# Fitting an antibody to a DUF721 domain-containing protein

A tyrosine on one of the helices marks this site on a DUF721 domain-containing protein. It shares the surface with phenylalanines, leucines and charged side chains, so a binder meets both oily and polar chemistry.

Target sequence: MKRIKDILNSVIEDIGIKKRVEVAEFVNFAQDFFFRNFGEEITHLFVKKKVLFVGVKSPALRTELQMKKLYLINKVNQEFGKEVIEDIRFIRGK

Starting antibody Fv: VH: QVQLQQPGAELVKPGASVKLSCKASGYTDPLDSMNWVKQRPGQGLEWIGNVLPGFSLKNYNEKFKNKATLTVDTSSSTAYMQLSSLTSDDSAFYYCVRQGSKGLEYWGQGTLVTVSA VL: EIVMTQAAPSVPVTPGESVSISCRSSKSLVAINGYSSLNWFLQRPGQSPQLLIYRGSNRASGVPDRFSGSGSETAFTLRTSRVEAEDVGVYYCMQSVQTPYTFGSGTKLELK

The two are predicted to dock like this:
């Protein structure tokens, strides 16, 4: 019979693995979402602490996206089907 | 479900301008671009340009930059394309095409523009 | 601007046959997400174009599973098995990796 400590540690590890997979799937989805809508303006994306960072070439577009970020957060989470991120930061593109 | 309504035909004289309309029905998302495509009768397709109605973004094919002007009236869900200085080369079908999650998914029925003296 | 080439202007077919239509691009169509931004459209006589395939190989809504897309980077193929009368029309490829979006010249599928 396994100790309760060993069962709990296995459950925690499984939860951590599933969360990492979910974030990776979300990043792939978000790359497609932003590229489909804004094309070559989008240079790179990553998630850090529930914040999606999106590189945008044009300063003017970056400003417009930032002004509409609440709409974009809701749209991205809705289309993915889960609330993975809490915020989007539009940063300088490469 | 997106539906796009375009007038069926426009007859215009050389040197004039025409403003083509494309009224969207159903849900219109500010990220879904409105695109315009030219097709001369019996010939291929040319992308003219697009507008993202929720953003200050317009993209023009260089070929049409001095021919076409794209606008959107978000309050009426209507996109417009004005063609200026019309010649017989401008006689064609003009489609409005709304982008969906799968690309250029929703096509109007097209407006046949005929430029005739 | 990216040039899209469809070498065959027409392909005659007998109903029930399989057919392939080719498209080549002058530059890579691979987008940031790793998929090719290559689209296929069918324009039936007297109708607007209909999206068949997006992102190189994904079927659009309501498109029969006899249609499939394949290829990568610069060379692409649309295949339809068991051709039916409703498949008659002109098939266009289009790249959407960069503006201006550009179409191939079309390949007309004709029943014998």
């Amino acid at each position: 019979m396994k100790r309760i400590k060993d069962i709990l540690n296995s459950v925690i590890e499984d939860i951590g693995i599933k969360k990492r997979v979910e974030v990776a799937e979300f990043v792939n989805f978000a790359q497609d979402f932003f590229f489909r809508n804004f094309g070559e303006e989008i240079t790179h994306l990553f998630v850090k602490k529930k914040v999606l960072f999106v590189g945008v070439k044009s300063p003017a577009l970056r400003t417009e996206l930032q002004m509409k970020k609440l709409y974009l957060i809701n749209k991205v989470n809705q289309e993915f089907g889960k609330e993975v991120i809490e915020d989007i930061r539009f940063i300088r593109g490469k | 479900q997106v539906q796009l309504q375009q007038p069926g035909a426009e007859l215009v004289k050389p040197g004039a301008s025409v403003k083509l309309s494309c009224k969207a029905s159903g849900y219109t998302d500010p990220l879904d671009s409105m695109n315009w495509v030219k097709q001369r009768p019996g010939q291929g397709l040319e992308w003219i340009g697009n507008v993202l109605p929720g953003f200050s973004l317009k993209n023009y094919n260089e070929k049409f930059k001095n021919k076409a002007t794209l606008t959107v009236d978000t309050s009426s869900s209507t996109a417009y394309m004005q063609l200026s200085s019309l010649t017989s080369d401008d006689s064609a079908f003009y489609y409005c095409v709304r982008q969906g999650s799968k690309g250029l998914e929703y096509w109007g029925q097209g407006t046949l523009v005929t430029v005739s003296a | 601007e990216i040039v899209m080439t469809q070498a065959a202007p027409s392909v005659p077919v007998t109903p029930g046959e399989s057919v392939s239509i080719s498209c080549r691009s002058s530059k890579s169509l691979v987008a940031i997400n790793g998929y090719s931004s290559l689209n296929w459209f069918l324009q039936r006589p007297g109708q607007s174009p209909q999206l068949l395939i997006y992102r190189g190989s994904n079927r659009a809504s309501g498109v029969p599973d006899r249609f499939s897309g394949s290829g990568s980077e610069t060379a692409f193929t649309l295949r339809t098995s068991r051709v039916e009368a409703e498949d008659v029309g002109v098939y266009y490829c289009m790249q959407s990796v960069q503006t201006p979006y550009t179409f191939g010249s079309g390949t007309k599928l004709e029943l014998k």

H: and L: mark the antibody's heavy and light chains, numbered sequentially along each. Unprefixed residues, such as that tyrosine, Y71, belong to the target. Every structure and outcome here comes from computation, and no affinity has been measured.

At the start, CDR-H1 lies against Y71 and K75, CDR-H2 covers F38 and reaches K68, and the light chain meets D32 and F35. Each design is built on the best design so far and compared with it.

## 1. H:Q99K + L:N33S

H:Q99, in CDR-H3, hydrogen-bonds to the backbone of R36, and L:N33, in CDR-L1, hydrogen-bonds to D32. With lysine and serine in their places, the modelled interface improves, and both swaps are kept.

The pose shifts. H:K99 only grazes N37, but L:S33 bonds to D32 through both side chain and backbone, and L:I32 adds a backbone bond there while leaving F35. The shorter serine may let the loop approach D32, though neither swap is tested alone.

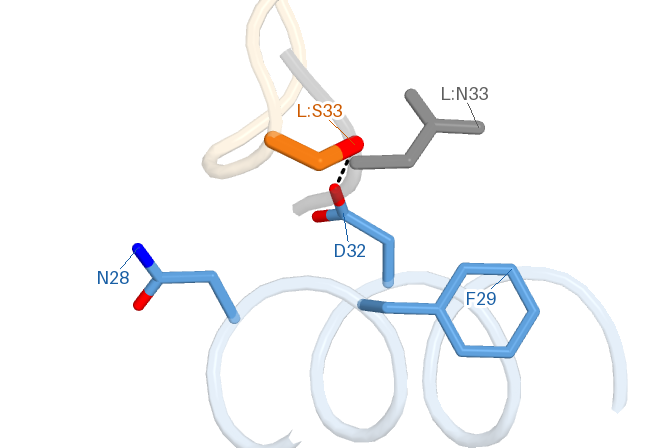
L:N33S near N28, F29 and D32, with the old binder laid onto the new pose, the old side chain gray, the new one orange and target residues blue. In every panel, a dashed line is a polar contact in that particular model; the description keeps to bonds found in a majority of the models.

## 2. H:F55Y

H:F55, in CDR-H2, nestles among F38, E64, L65, K68 and L72. Adding a hydroxyl to its ring lowers predicted affinity, so phenylalanine stays.

Tyrosine touches the same residues, while the CDR-L1 backbone bonds to D32 disappear. Its hydroxyl finds no hydrogen-bond partner on the target, and burying such a group in a largely oily pocket is plausibly costly.

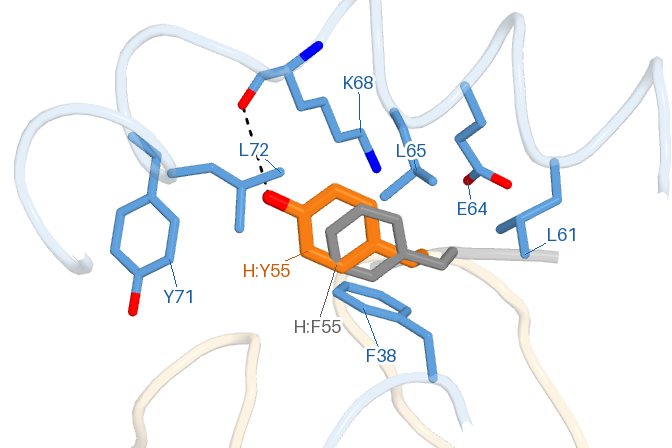
H:F55Y among F38, L61, E64, L65, K68, Y71 and L72.

## 3. H:D29F + H:F55E

H:D29, in CDR-H1, hydrogen-bonds to Y71 and forms a salt bridge with K75, while H:F55 fills the pocket beside F38. The predicted effect of this pair is strongly negative.

No reliable pose emerges, so new contacts cannot be read. Phenylalanine cannot pair with K75, and glutamate would bring a charge among leucines and close to E64. Either could be responsible.

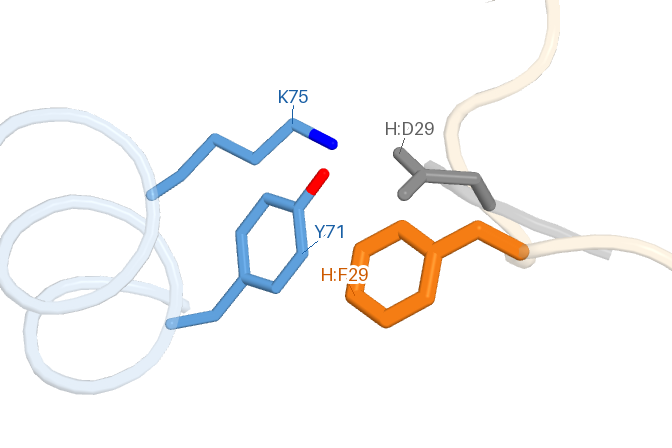
H:D29F beside Y71 and K75, with the variant laid onto the earlier pose.

## 4. H:G54E + H:F55P

H:G54 makes a backbone hydrogen bond to K68, next to the pocket-filling H:F55. With both replaced, the modelled interface deteriorates sharply.

The complex has no trustworthy arrangement. Proline removes the aromatic ring and restricts the backbone just as the flexible glycine is lost, which could distort CDR-H2.

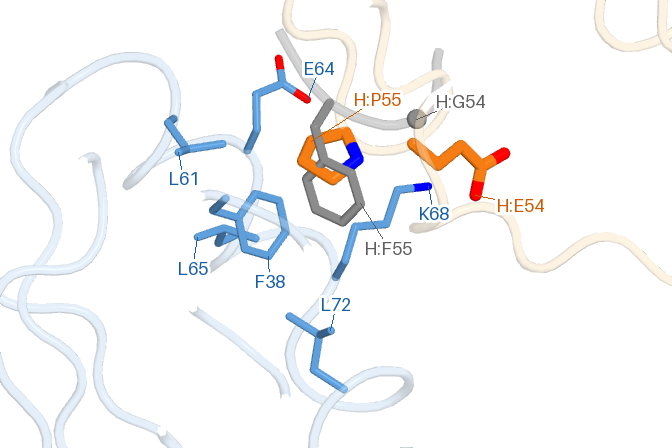
H:G54E + H:F55P with F38, L61, E64, L65, K68 and L72.

## 5. H:G54F + H:L57Y

H:G54 offers K68 only its backbone, and H:L57, further along CDR-H2, rests on F38. Placing aromatic rings at both positions gives higher predicted affinity, and this becomes the best design so far.

H:F54 keeps the backbone bond and lays its ring against K68 and Y71. H:Y57 hydrogen-bonds to E41 and touches L61. Elsewhere, H:K99 bonds to the R36 backbone and CDR-L1 returns to F35. The rings probably help by covering more surface, but their contributions cannot be separated.

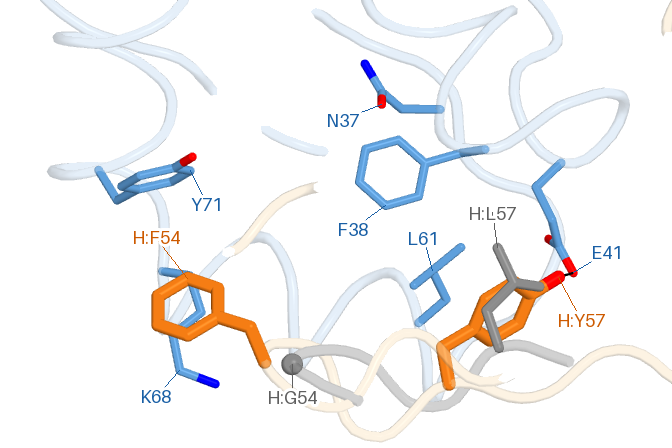
H:G54F + H:L57Y with N37, F38, E41, L61, K68 and Y71.

## 6. H:F54Q + L:S33K

H:F54 leans on K68 and Y71, and L:S33 sits against D32. Exchanging them for long polar residues has a negative predicted effect, and neither swap is retained.

In a shifted pose, H:Q54 merely brushes E64 and K68. L:K33 reaches F80 instead of pairing with D32, and CDR-L1 loses F35. Both the missing ring and the bulkier light-chain residue may contribute.

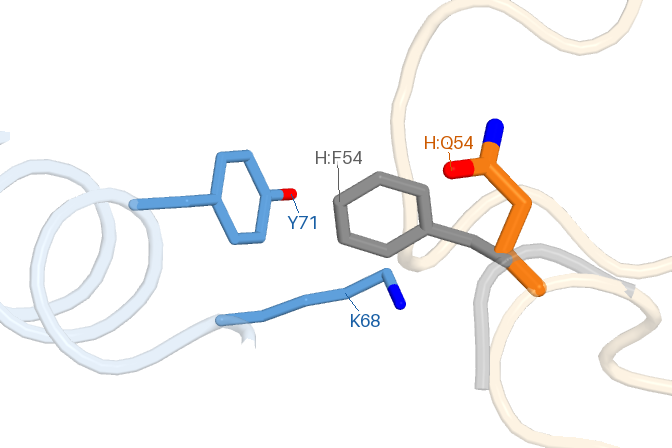
H:F54Q beside K68 and Y71.

## 7. H:P30R

H:P30, in CDR-H1, rests against Y71. Arginine here improves the modelled interface and is carried forward.

H:R30 also lies on Y71, with no new salt bridge. H:D29 loses its hydrogen bond to that tyrosine, H:F55 regains E64, and L:T99 gains a backbone bond to E40. Arginine can lie flat on an aromatic ring, and removing proline may relax the loop, but the contacts do not settle the cause.

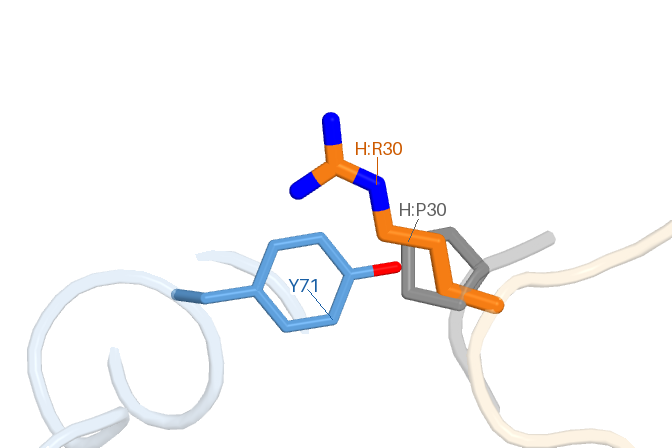
H:P30R beside Y71.

## 8. H:D29E + H:K102V

H:D29 pairs with K75 but also sits near the like-charged E79. H:K102, in CDR-H3, has no lasting target contact. Predicted affinity is lower with the two swaps, and they are dropped.

H:E29 keeps the salt bridge and is no longer close to E79, while H:V102 stays off the target. These contacts do not explain the decline, which might come from an indirect effect on either loop.

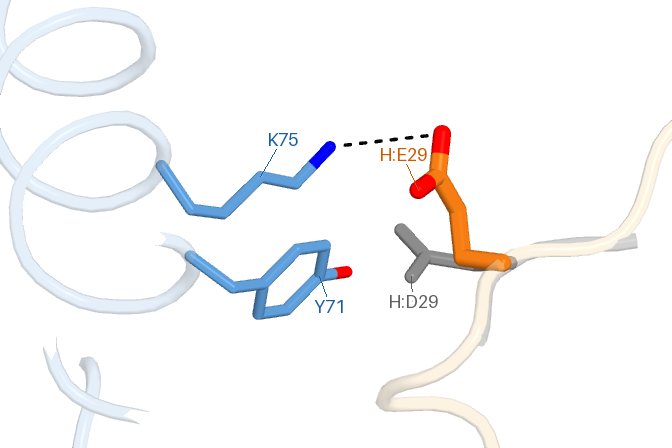
H:D29E beside Y71 and K75.

## 9. H:F54W + H:Y57E

H:F54 covers K68 and Y71, while H:Y57 bonds to E41 and touches L61. Enlarging the first and making the second acidic leaves predicted affinity far lower.

The binder cannot be placed with confidence. Glutamate would be expected to repel E41, and tryptophan may be too large for its spot.

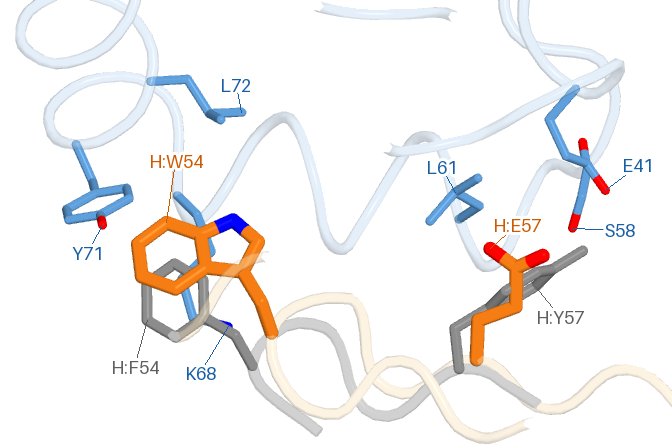
H:F54W + H:Y57E with E41, S58, L61, K68, Y71 and L72, the variant laid onto the earlier pose.

## 10. H:L31I + L:G56A

H:L31, in CDR-H1, tucks between F33, N37, Y71 and K75. L:G56, in CDR-L2, makes no steady contact. The modelled interface is essentially unchanged, so the best design so far stands.

H:I31 holds F33, N37 and Y71 and trades K75 for F38, while L:A56 remains away from the target. A neutral pair can mean two harmless swaps or two effects that cancel.

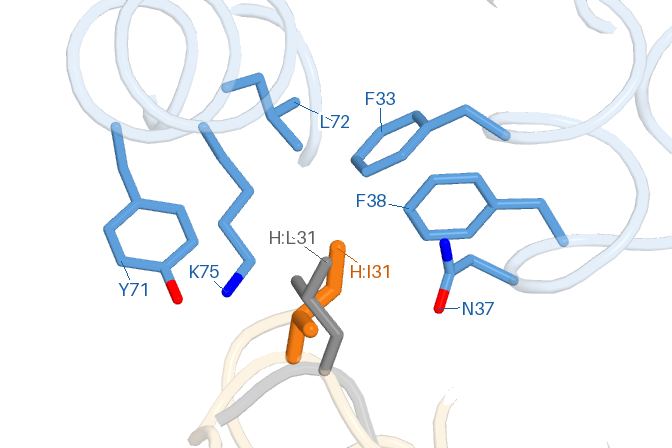
H:L31I among F33, N37, F38, Y71, L72 and K75.

## 11. H:D29N + H:Y57R

H:D29 supplies the salt bridge to K75, and H:Y57 the hydrogen bond to E41. Here the predicted effect is large and negative.

H:R57 forms a salt bridge with E41 and still touches L61, but H:N29 makes only glancing contact with Y71 and K75. Losing the charge opposite K75 is a plausible cause, although arginine may also be a poor substitute for the ring. A new salt bridge does not guarantee a gain.

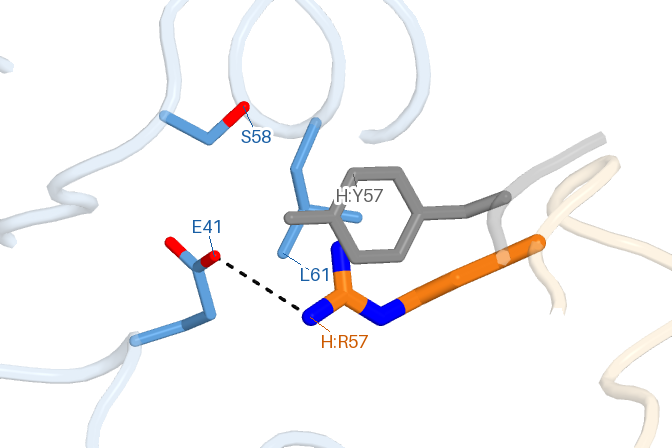
H:Y57R with E41, S58 and L61.

## 12. H:L31I

This time isoleucine is the only swap, replacing the leucine that spans F33, N37, Y71 and K75. The modelled interface deteriorates, and leucine stays.

H:I31 retains only F33 and Y71. Branching nearer the backbone probably limits its reach. The difference from design 10 could reflect compensation by L:G56A or variation between predictions.

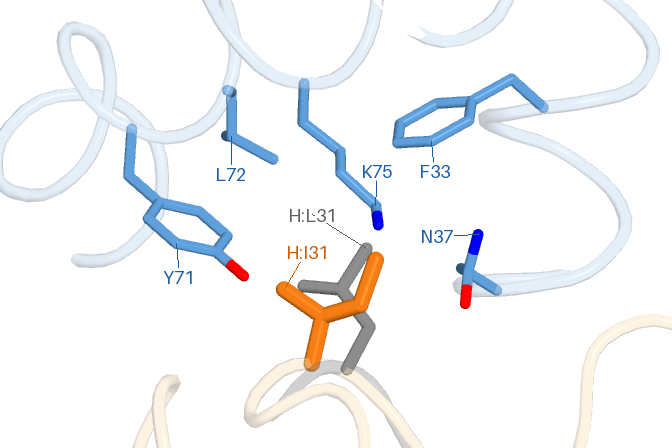
H:L31I among F33, N37, Y71, L72 and K75.

## 13. H:L31T

The same leucine, with its hold on F33, N37, Y71 and K75, now becomes threonine. Predicted affinity falls steeply.

H:T31 touches only Y71, and H:Y57 loses its hydrogen bond to E41. Threonine branches like isoleucine but is smaller and more polar, so the larger loss suggests that this pocket needs both reach and nonpolar bulk.

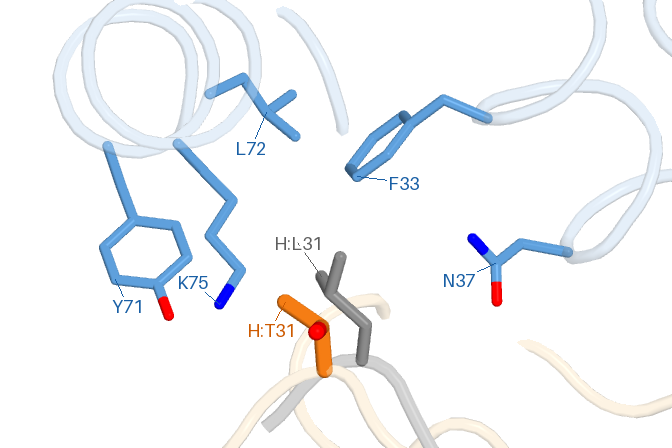
H:L31T among F33, N37, Y71, L72 and K75.

## 14. L:T99S

L:T99, in CDR-L3, lies against E40 and hydrogen-bonds to it through backbone and side chain. The predicted effect of serine is neutral, and threonine is retained.

L:S99 keeps just the backbone bond, which suggests that the side-chain contacts add little.

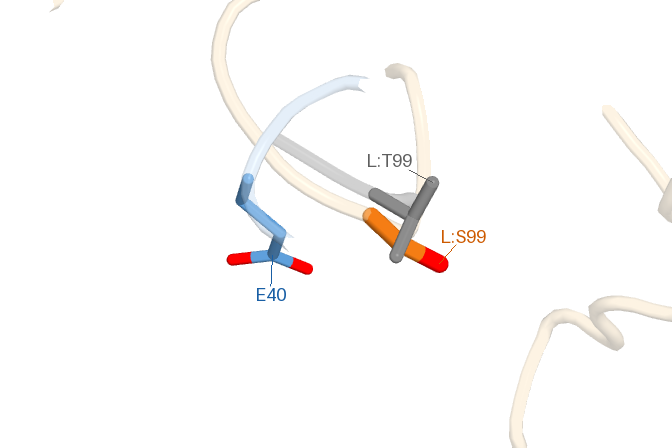
L:T99S beside E40.

## 15. H:F54Y

H:F54 bonds to K68 through its backbone and sets its ring against K68 and Y71. With tyrosine instead, the modelled interface deteriorates badly, and the swap is discarded.

H:Y54 makes the same contacts, so they do not account for the size of the drop. Nearby, H:Y57 trades its bond to E41 for one to the F38 backbone, and H:F55 leaves E64. The hydroxyl may nudge the whole loop.

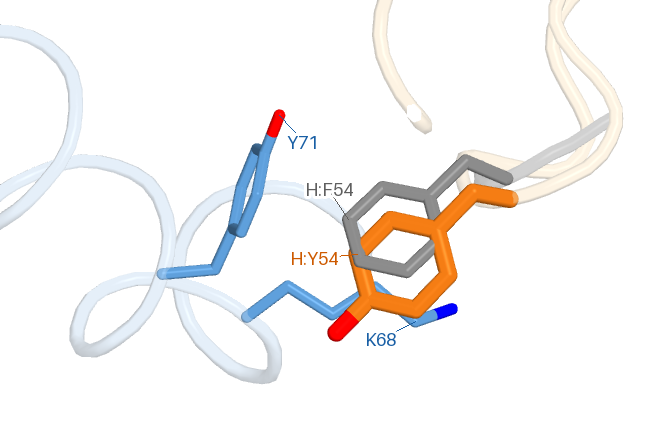
H:F54Y beside K68 and Y71.

## The resulting antibody

Design 7 is the best overall, carrying H:P30R + H:G54F + H:L57Y + H:Q99K + L:N33S. Its predicted affinity is far higher than the starting antibody's, and its interface is modelled with moderate confidence.

Final sequence: VH: QVQLQQPGAELVKPGASVKLSCKASGYTDRLDSMNWVKQRPGQGLEWIGNVLPFFSYKNYNEKFKNKATLTVDTSSSTAYMQLSSLTSDDSAFYYCVRKGSKGLEYWGQGTLVTVSA VL: EIVMTQAAPSVPVTPGESVSISCRSSKSLVAISGYSSLNWFLQRPGQSPQLLIYRGSNRASGVPDRFSGSGSETAFTLRTSRVEAEDVGVYYCMQSVQTPYTFGSGTKLELK

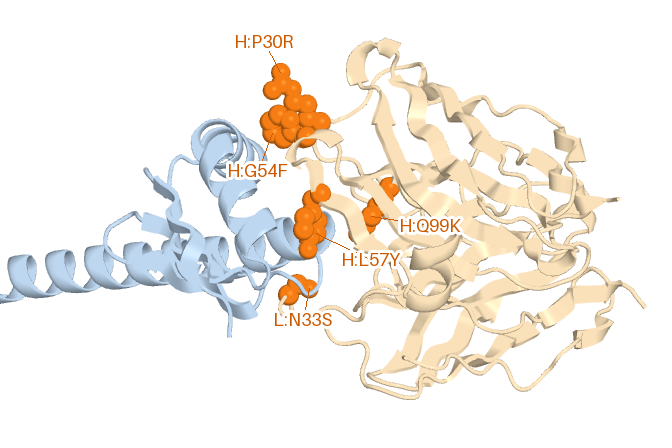
The whole final complex, with the target pale blue, the binder pale orange and side chains that differ from the start as orange spheres.

## What this target wants from a binder

The predictions favor a nonpolar core: leucine at H:31 between F33 and Y71, phenylalanine at H:54 against K68 and Y71, and phenylalanine at H:55 among F38, L65 and L72. They also prefer arginine to proline at H:30, beside Y71.

Around that core, the favored design has aspartate at H:29 for K75, tyrosine at H:57 for E41 and L61, lysine at H:99 for the R36 backbone, and a small serine at L:33 by D32. These preferences are less certain because they come from paired swaps. L:R55 bridges to D32 and L:I32 touches F35, but neither is varied. L:99 accepts threonine or serine beside E40.

The predictions argue against tyrosine at H:54 or H:55 and a smaller, polar residue at H:31, and more tentatively against isoleucine there. Designs that remove the charge at H:29, or put a charge at H:55 or H:57, all fare much worse in the models, though always alongside another swap.